Mutating a Nanobody Against a Sphaerobacter Protein

The target is the alkyl hydroperoxide reductase/thiol specific antioxidant/Mal allergen protein from Sphaerobacter.

Target sequence: MTTTDTKRHAIPGRGDQIDYFTATGSDGETIRTRDYYMRRNLALVFSHGPDCAACRDLLRGLARQYAAARAEDGQVIAVVAGEPAAAEALRHDLDLPFPVVADADLAVHARFGLVEDGAPLAAIFVTDRYGTIYDASVADATHQMMAPEEVPGWLEFVACEC

Starting nanobody, numbered sequentially rather than by an antibody scheme: QVQLQESGGGLVQPGGSLRLSCAASGSIAISTIFGWYRQDPGKGRELVALINQKSKAKYAGSVKGRFTISRDNAKNTVYLEMSSLKPEDTAVYYCNAEVRSPRFPFDTFWGQGTQVTVSS

Predicted complex (target, then binder):
């Protein structure tokens, strides 16, 4: 009997396929993560709200690493727990070069098990181009998680020519 | 259809070194990722190291700088060089092969394990 219901509250880990989604970007454009299926390795980055200093530092670091990530056929997509206007201000303030999803109702966070007591959790998932997770890093209470400098190396590691 | 056989485990004193080997046979896809995991009694398997088809490696934080994973594609053999061994490295070590499939996340294959014991 299927166990899919037992995973809807769990954060996916190594070996799981991400739940592909369509969402509105902070700039109003449609972001379809399935557009990267069979095309790009992904670093999916989930943040707390736009005022979280640690998440701002993480996103700033990912902006610095983006050229290296793209060189590994990777894409970075950020999911920010906030209203579109606030997420767009964040993208502009930090000069983020990658798509930013505004997840005001936490629907995308929730699909990834990243809502705890009504509050968003921060995380990074690195996947191959088929959406299979090779590394998952969830911030602890001190915001300890994968450093943005590690992301291009993981995207290189998961690259596959099959 | 990958078969994996580990060897090289044993008893060693703290600070010592061991080399584990994993002989792989069967239908080994080019994109296969090999790894070493370890398991304490009563606990789940913990990732130790991964190596991809280009011989790039990833390590658990607890072993980084002390362990080295490598592969010899001509012999279809994966190695784990362990140095500066500590009592907490005591575990059964398993070789693992992960074969990517478009239909499934991984086809996963395991060896039977080899015991490493670090004790004075």
């Amino acid at each position: 009997m299927t166990t899919t219901d037992t995973k809807r509250h769990a954060i996916p880990g190594r070996g799981d396929q991400i739940d592909y989604f369509t969402a509105t970007g902070s700039d109003g454009e449609t972001i379809r993560t399935r557009d990267y299926y069979m095309r790009r390795n992904l670093a999916l980055v989930f943040s707390h709200g736009p005022d979280c200093a640690a998440c701002r530092d993480l996103l700033r670091g990912l902006a610095r690493q983006y050229a290296a990530a793209r060189a590994e056929d990777g894409q970075v997509i950020a999911v920010v727990a906030g209203e579109p206007a606030a997420a767009e201000a964040l993208r502009h303030d930090l000069d983020l070069p990658f798509p930013v999803v505004a997840d005001a109702d936490l629907a995308v966070h929730a699909r990834f098990g990243l809502v705890e007591d009504g509050a968003p959790l921060a995380a990074i998932f690195v996947t191959d181009r088929y959406g299979t997770i090779y590394d998952a890093s969830v911030a602890d209470a001190t915001h300890q998680m994968m450093a943005p400098e590690e992301v291009p190396g993981w995207l290189e590691f998961v690259a596959c020519e099959c | 259809q990958v078969q994996l056989q580990e060897s090289g485990g044993g008893l060693v004193q703290p600070g010592g070194s061991l080399r584990l080997s994993c002989a792989a046979s069967g239908s080994i896809a080019i994109s296969t990722i090999f790894g070493w995991y370890r398991q304490d009694p009563g606990k789940g398997r913990e990732l130790v190291a991964l190596i991809n088809q280009k011989s790039k490696a990833k390590y658990a934080g607890s072993v980084k700088g002390r362990f080295t994973i490598s592969r010899d594609n001509a012999k279809n053999t994966v190695y784990l060089e362990m140095s500066s061994l500590k009592p907490e490295d005591t575990a059964v070590y398993y070789c693992n092969a992960e074969v990517r499939s478009p239909r499934f996340p991984f086809d996963t294959f395991w060896g039977q394990g080899t015991q490493v014991t670090v004790s004075s």

All structures and binding outcomes here are computed, not measured.

1. The S31V+R100K variant is predicted to lose binding strength against the starting design, which remains the incumbent. In the binder's CDR3, Arg100 forms a salt bridge with target Asp128 and hydrogen bonds to target Tyr134 and the Val158 backbone, whereas Ser31 in CDR1 only grazes the target. The variant cannot be placed reliably. Lysine may fail to reproduce arginine's network in this setting, but the two mutations are not separated.

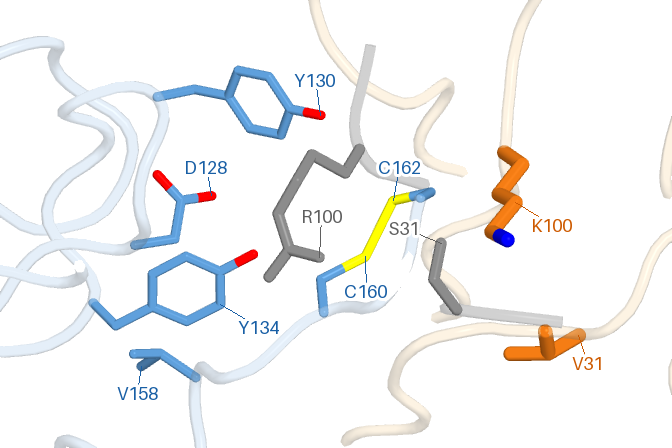
R100K+S31V laid onto the earlier pose near target Asp128, Tyr134 and Cys160, with old side chains gray, new ones orange and target residues blue. Dashes in these pictures mark polar contacts in a single prediction; only those that persist from model to model count as bonds in the text.

2. I33F+E98K lowers the predicted affinity. Binder Ile33 rests against target Tyr134 and Phe157, and binder Glu98 pairs with target Arg14. No dependable pose emerges for the variant. Reversing the charge beside an arginine is a plausible cause, although the larger phenylalanine could also crowd its aromatic neighbours.

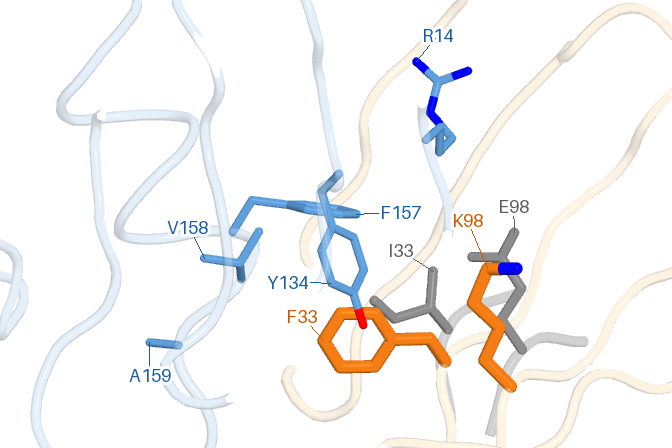
I33F+E98K with target Arg14, Tyr134 and Phe157.

3. Judged against the incumbent, the S31D+F106Y variant's predicted hold is looser. Binder Phe106 lies against target Gly15, Thr132 and Tyr134, while Ser31 is peripheral. Either the added hydroxyl or the new charge could be costly to bury, but the modelled complex is too uncertain to say which.

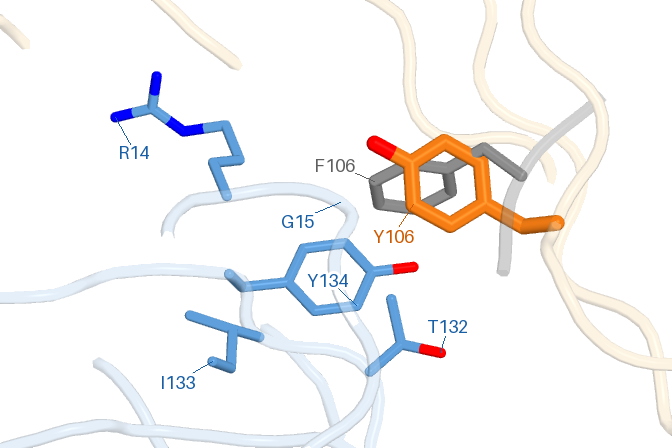
F106Y with target Gly15, Thr132 and Tyr134.

4. The R100Y+F106L change seems to hurt predicted binding badly. Tyrosine cannot replace the salt bridge from binder Arg100 to target Asp128, and leucine offers target Thr132 and Tyr134 less surface than Phe106 does. With no trustworthy pose, the lost charge is only a suspect.

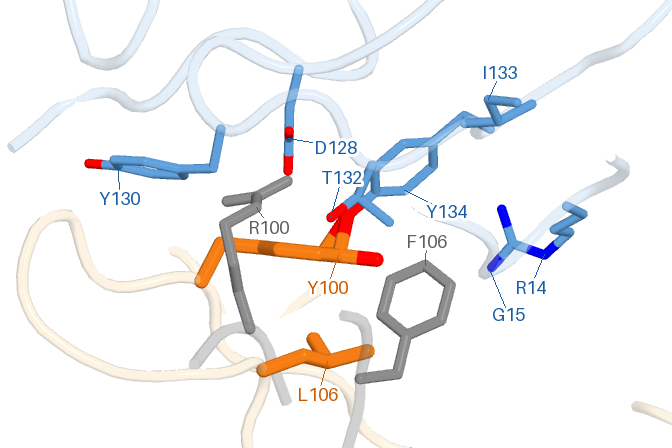
R100Y+F106L with target Asp128, Thr132 and Tyr134.

5. Next is K58I+F104H, and the result is a tighter predicted binder than the incumbent. In CDR2, Ile58 meets target Trp154 and Phe157 just as Lys58 did, and an uncharged, branched side chain plausibly suits these rings better. Binder position 104 has no lasting contact before or after, though an indirect effect is possible. Elsewhere, binder Phe106 gains contact with target Arg14, while binder Gln53 loses its hydrogen bond to the target backbone. Both mutations are carried forward.

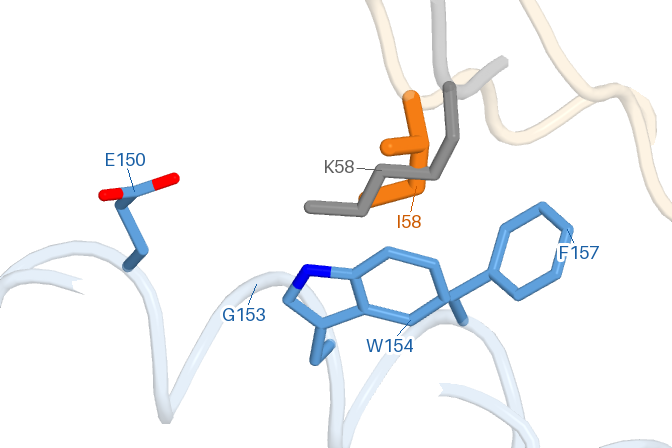
K58I with target Trp154 and Phe157.

6. The modelled interaction of E98T+P102N keeps about the strength of the incumbent. Binder Thr98 gives up the salt bridge to target Arg14, while Asn102 retains proline's contact with target Tyr130 and adds a backbone hydrogen bond. Binder Lys54 gains a salt bridge to target Glu161 as Arg100 loses its own to target Asp128. Gains and losses may cancel, and neither mutation is kept.

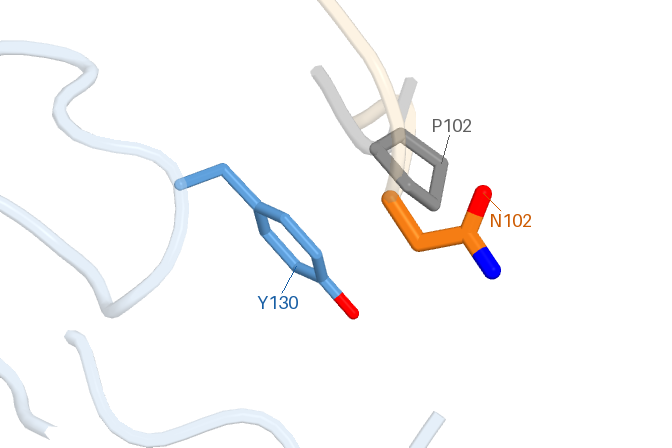
P102N beside target Tyr130, with the old binder laid onto the new pose.

7. L50K+R100S sharply lowers the computed affinity. Binder Leu50 nestles against target Arg14, Trp154 and Phe157, so lysine would bring a positive charge to a largely nonpolar site beside an arginine. Serine at binder position 100 also removes the charge that pairs with target Asp128. Either could explain why the variant finds no convincing pose.

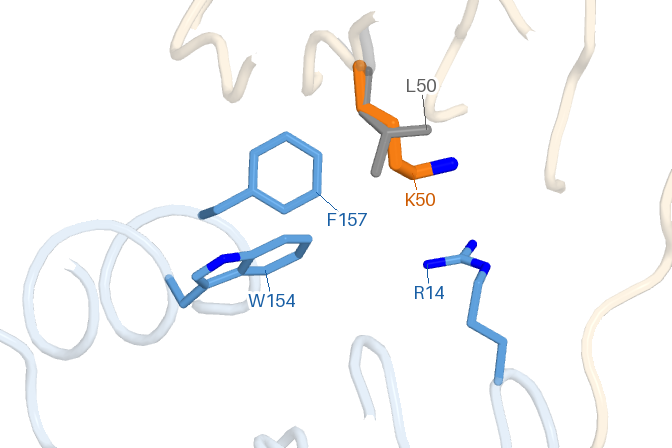
L50K with target Arg14, Trp154 and Phe157.

8. Against the incumbent, the I58W+R100K variant's predicted grip is far looser. Yet binder Trp58 still touches target Trp154 and Phe157, and Lys100 keeps the salt bridge to target Asp128 and the hydrogen bond to Tyr134, with its packing shifted from target Tyr130 to Tyr134. The contacts do not explain so large a loss.

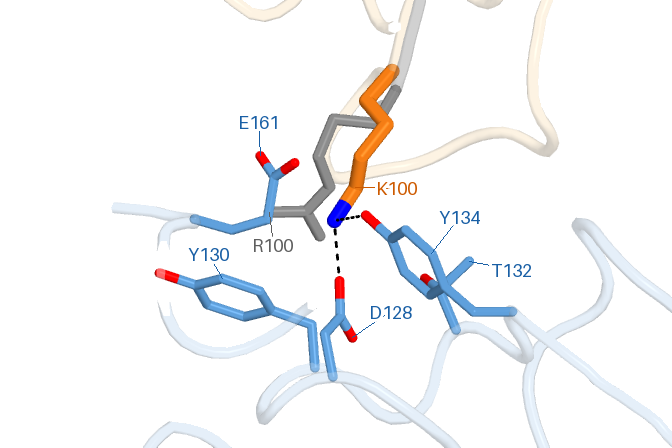
R100K with target Asp128, Tyr130 and Tyr134.

9. The N52V+P102M change appears to do great harm to predicted binding. Binder Asn52 both leans on target Phe157 and hydrogen bonds to its backbone, a bond that valine's side chain cannot make. Replacing binder Pro102, which lies against target Tyr130, may also loosen CDR3. Both explanations are tentative because the variant's placement is unresolved.

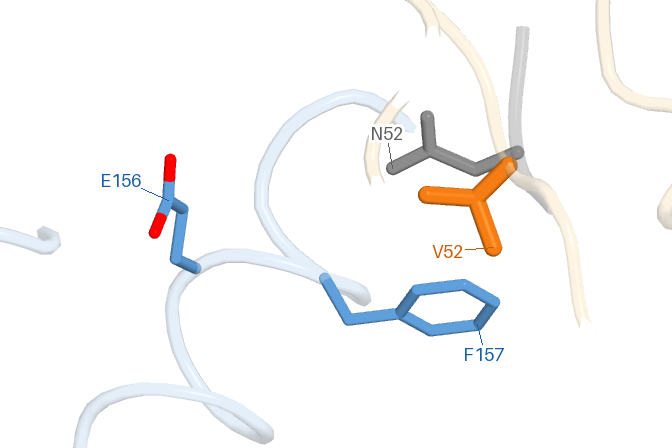
N52V laid onto the earlier pose near target Glu156 and Phe157.

10. With I33Y+L50R, the nanobody is expected to bind far more loosely than the incumbent. Binder Ile33 and Leu50 both supply aliphatic surface to target Phe157. Tyrosine adds bulk and polarity, and arginine would put a like charge near target Arg14. No reliable complex results, so crowding and repulsion remain inferences.

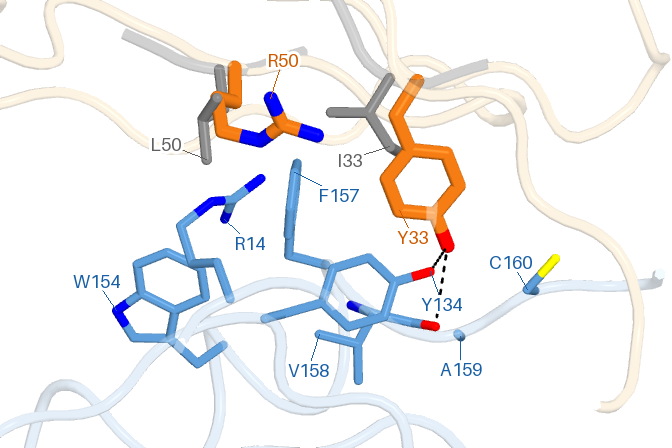
I33Y+L50R with target Arg14, Tyr134, Trp154 and Phe157.

11. The predicted interaction of L50H+R100L loses a great deal of strength, and its geometry is uncertain. Histidine is a more polar partner than binder Leu50 for target Trp154 and Phe157, and leucine at 100 cannot pair with target Asp128. As in variants 4 and 7, a large loss accompanies an uncharged residue at 100, though always alongside another mutation.

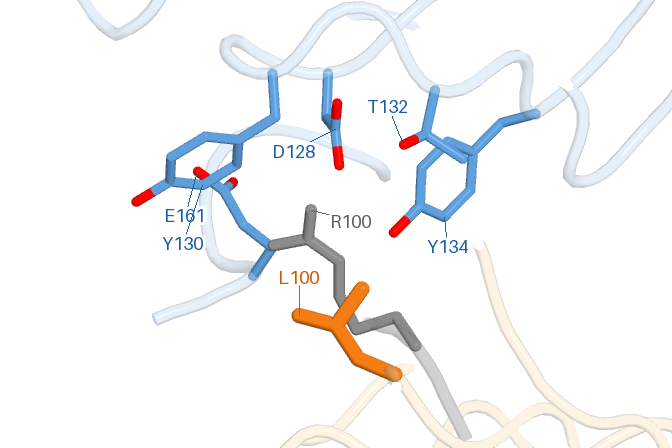
R100L laid onto the earlier pose near target Asp128, Tyr130 and Tyr134.

12. R103S+F106I reduces the predicted affinity. Binder Ile106 still meets target Thr132 and Tyr134 but lacks phenylalanine's contacts with target Arg14 and Gly15. Binder Ser103 just brushes target Tyr37, where Arg103 had no stable partner. The smaller footprint at 106 is a likely cause, and hydrogen bonds regained by binder Gln53 and Arg100 apparently do not compensate.

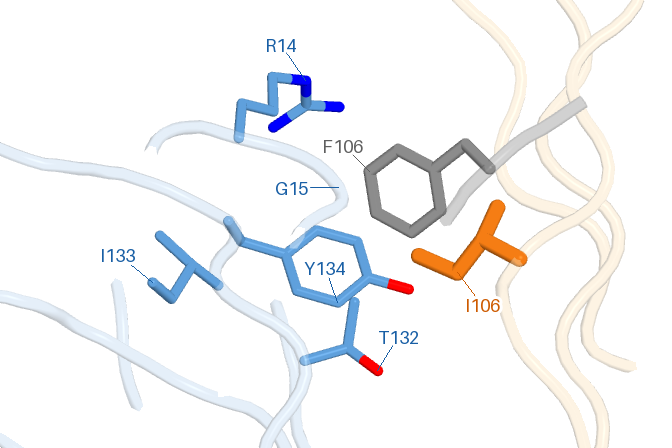
F106I with target Arg14, Gly15, Thr132 and Tyr134.

13. Compared with the incumbent, the Q53T+A57S variant's modelled hold is neither clearly firmer nor looser. Binder Thr53 makes a hydrogen bond to target Glu161, whereas Gln53 only skimmed the flanking cysteines. Binder position 57 stays at the edge of target Phe157. The new bond may do little more than replace one to water, and the incumbent stands.

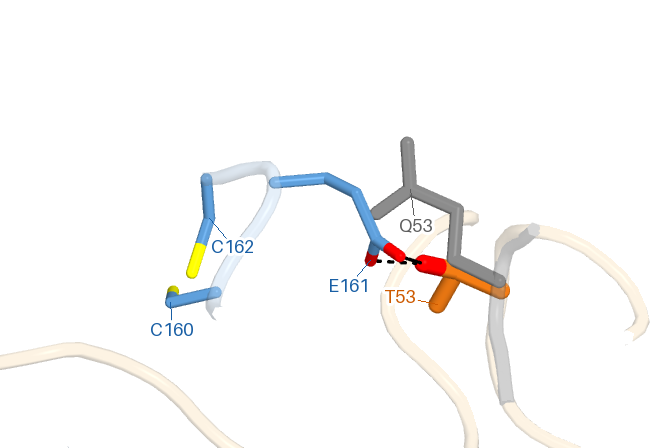
Q53T with target Cys160, Glu161 and Cys162.

14. The A57T+E98D change seems to help predicted binding. Binder Asp98 preserves the salt bridge to target Arg14 with a shorter side chain, which may cost less flexibility to hold in place. Thr57, like alanine, hardly reaches target Phe157. Binder Arg100 also trades contact with target Tyr130 for a hydrogen bond to the Val158 backbone. Neither mutation can take sole credit, and both are carried forward.

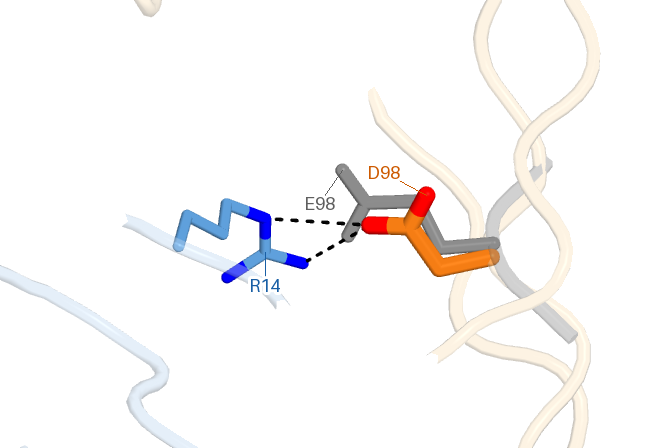
E98D with target Arg14.

15. R100K+P105R raises the computed affinity. Binder Lys100 forms a salt bridge with target Asp128 and touches Thr132, replacing arginine's hydrogen bonds to target Tyr134 and Val158. Arg105, like the proline before it, makes only glancing contact. Binder Pro102 leaves target Tyr130, while binder His104 now settles against that ring, hydrogen bonds to target Tyr37 and makes a backbone hydrogen bond to target Thr132. Removing Pro105 may let CDR3 rearrange, which could explain why R100K fares differently than in variants 1 and 8. This variant becomes the incumbent.

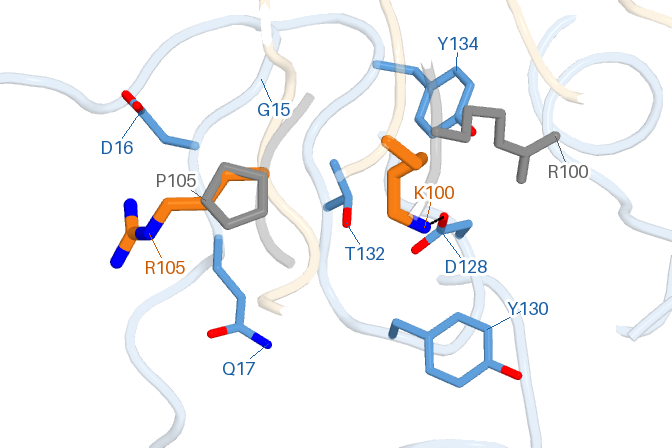
R100K+P105R with target Gly15, Asp128, Tyr130 and Thr132.

16. The I33V+D98E variant is a looser predicted binder than the incumbent. Binder Val33 keeps contact with target Phe157 but no longer reaches Tyr134, while Glu98 still pairs with target Arg14. Binder His104 and Phe106 lose their hydrogen bonds to target Tyr37 and Gly15, respectively. The longer acid may displace CDR3, a reading consistent with variant 14.

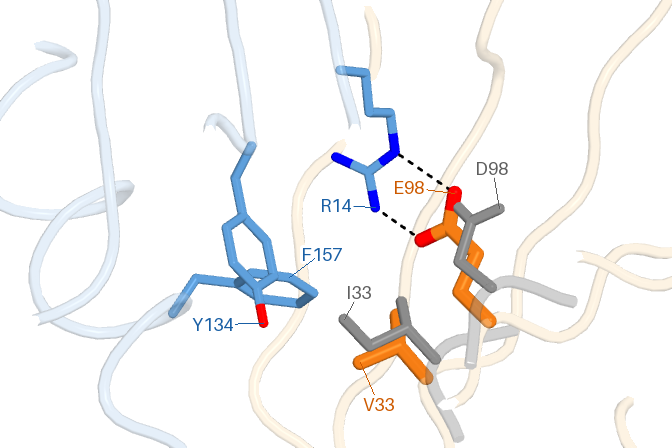
I33V+D98E with target Arg14, Tyr134 and Phe157.

17. The modelled interaction of L50V+Q53A loses strength against the incumbent. Binder Val50 retains target Trp154 and Phe157 but falls short of Arg14, and Ala53 gives up only a faint contact. Binder Lys100 loses target Asp128 and Thr132, and His104 loses its bond to target Tyr37, although new contacts form with target Gln17 and Gly153. The shorter residue at 50 may let the binder shift unfavorably.

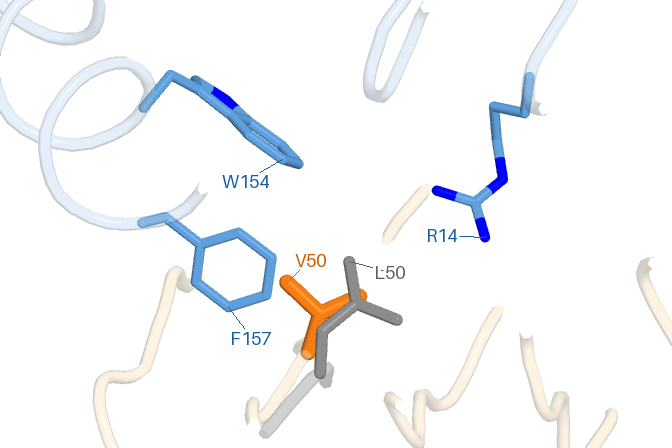
L50V with target Arg14, Trp154 and Phe157.

18. Judged against the incumbent, the I33V+F106L variant's predicted hold is about the same. Binder Val33 again loses target Tyr134, but Leu106 reproduces phenylalanine's contacts with target Arg14, Gly15, Thr132 and Tyr134, including the main-chain hydrogen bond with Gly15. Unless the two mutations offset each other, this points toward D98E as the liability in variant 16. Neither mutation is kept.

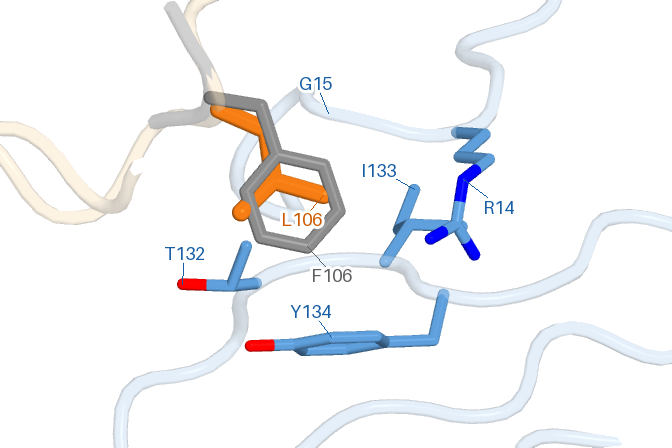
F106L with target Arg14, Gly15, Thr132 and Tyr134.

The best design is variant 15, which carries A57T+K58I+E98D+R100K+F104H+P105R. It is predicted to bind far better than the starting nanobody, and its interface is modelled with confidence.

Final sequence: QVQLQESGGGLVQPGGSLRLSCAASGSIAISTIFGWYRQDPGKGRELVALINQKSKTIYAGSVKGRFTISRDNAKNTVYLEMSSLKPEDTAVYYCNADVKSPRHRFDTFWGQGTQVTVSS

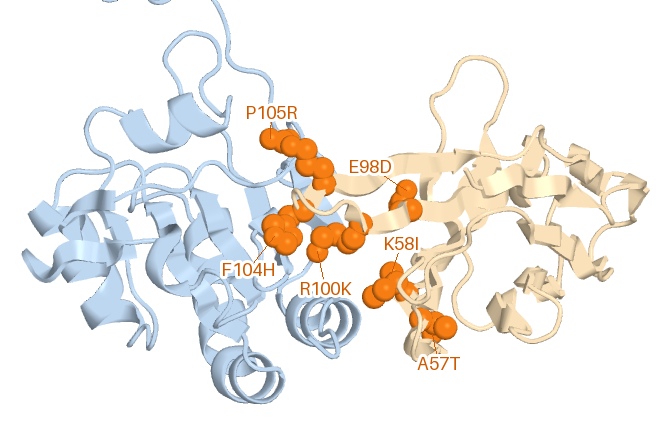
The final complex, with the target pale blue, the binder pale orange and side chains that differ from the start as orange spheres.

The predictions favor a binder that covers target Tyr134, Trp154 and Phe157 with medium-sized aliphatic side chains: Ile33, Leu50, Ile58 and framework Leu47. Binder position 106 suits a hydrophobic residue that spans from target Arg14 and Gly15 to Thr132 and Tyr134, as phenylalanine does and, in the final setting, leucine too.

Around this core, they favor matched polar partners. An acid at binder position 98, apparently best as aspartate, meets target Arg14. A positive residue at 100 meets target Asp128, with lysine favored only when it came with P105R. Binder Lys54 and Lys56 pair with target Glu161 and Glu156, binder Asn52 bonds to the backbone of target Phe157, and binder His104 engages target Tyr37, Tyr130 and Thr132.

Because the mutations came in pairs, the cautions are inferences. The predictions disfavor a polar, charged or shortened residue at binder position 50, aromatic bulk at 33 or 58, a positive charge at 98, an uncharged residue at 100, loss of the Asn52 hydrogen bond, and tyrosine or isoleucine at 106.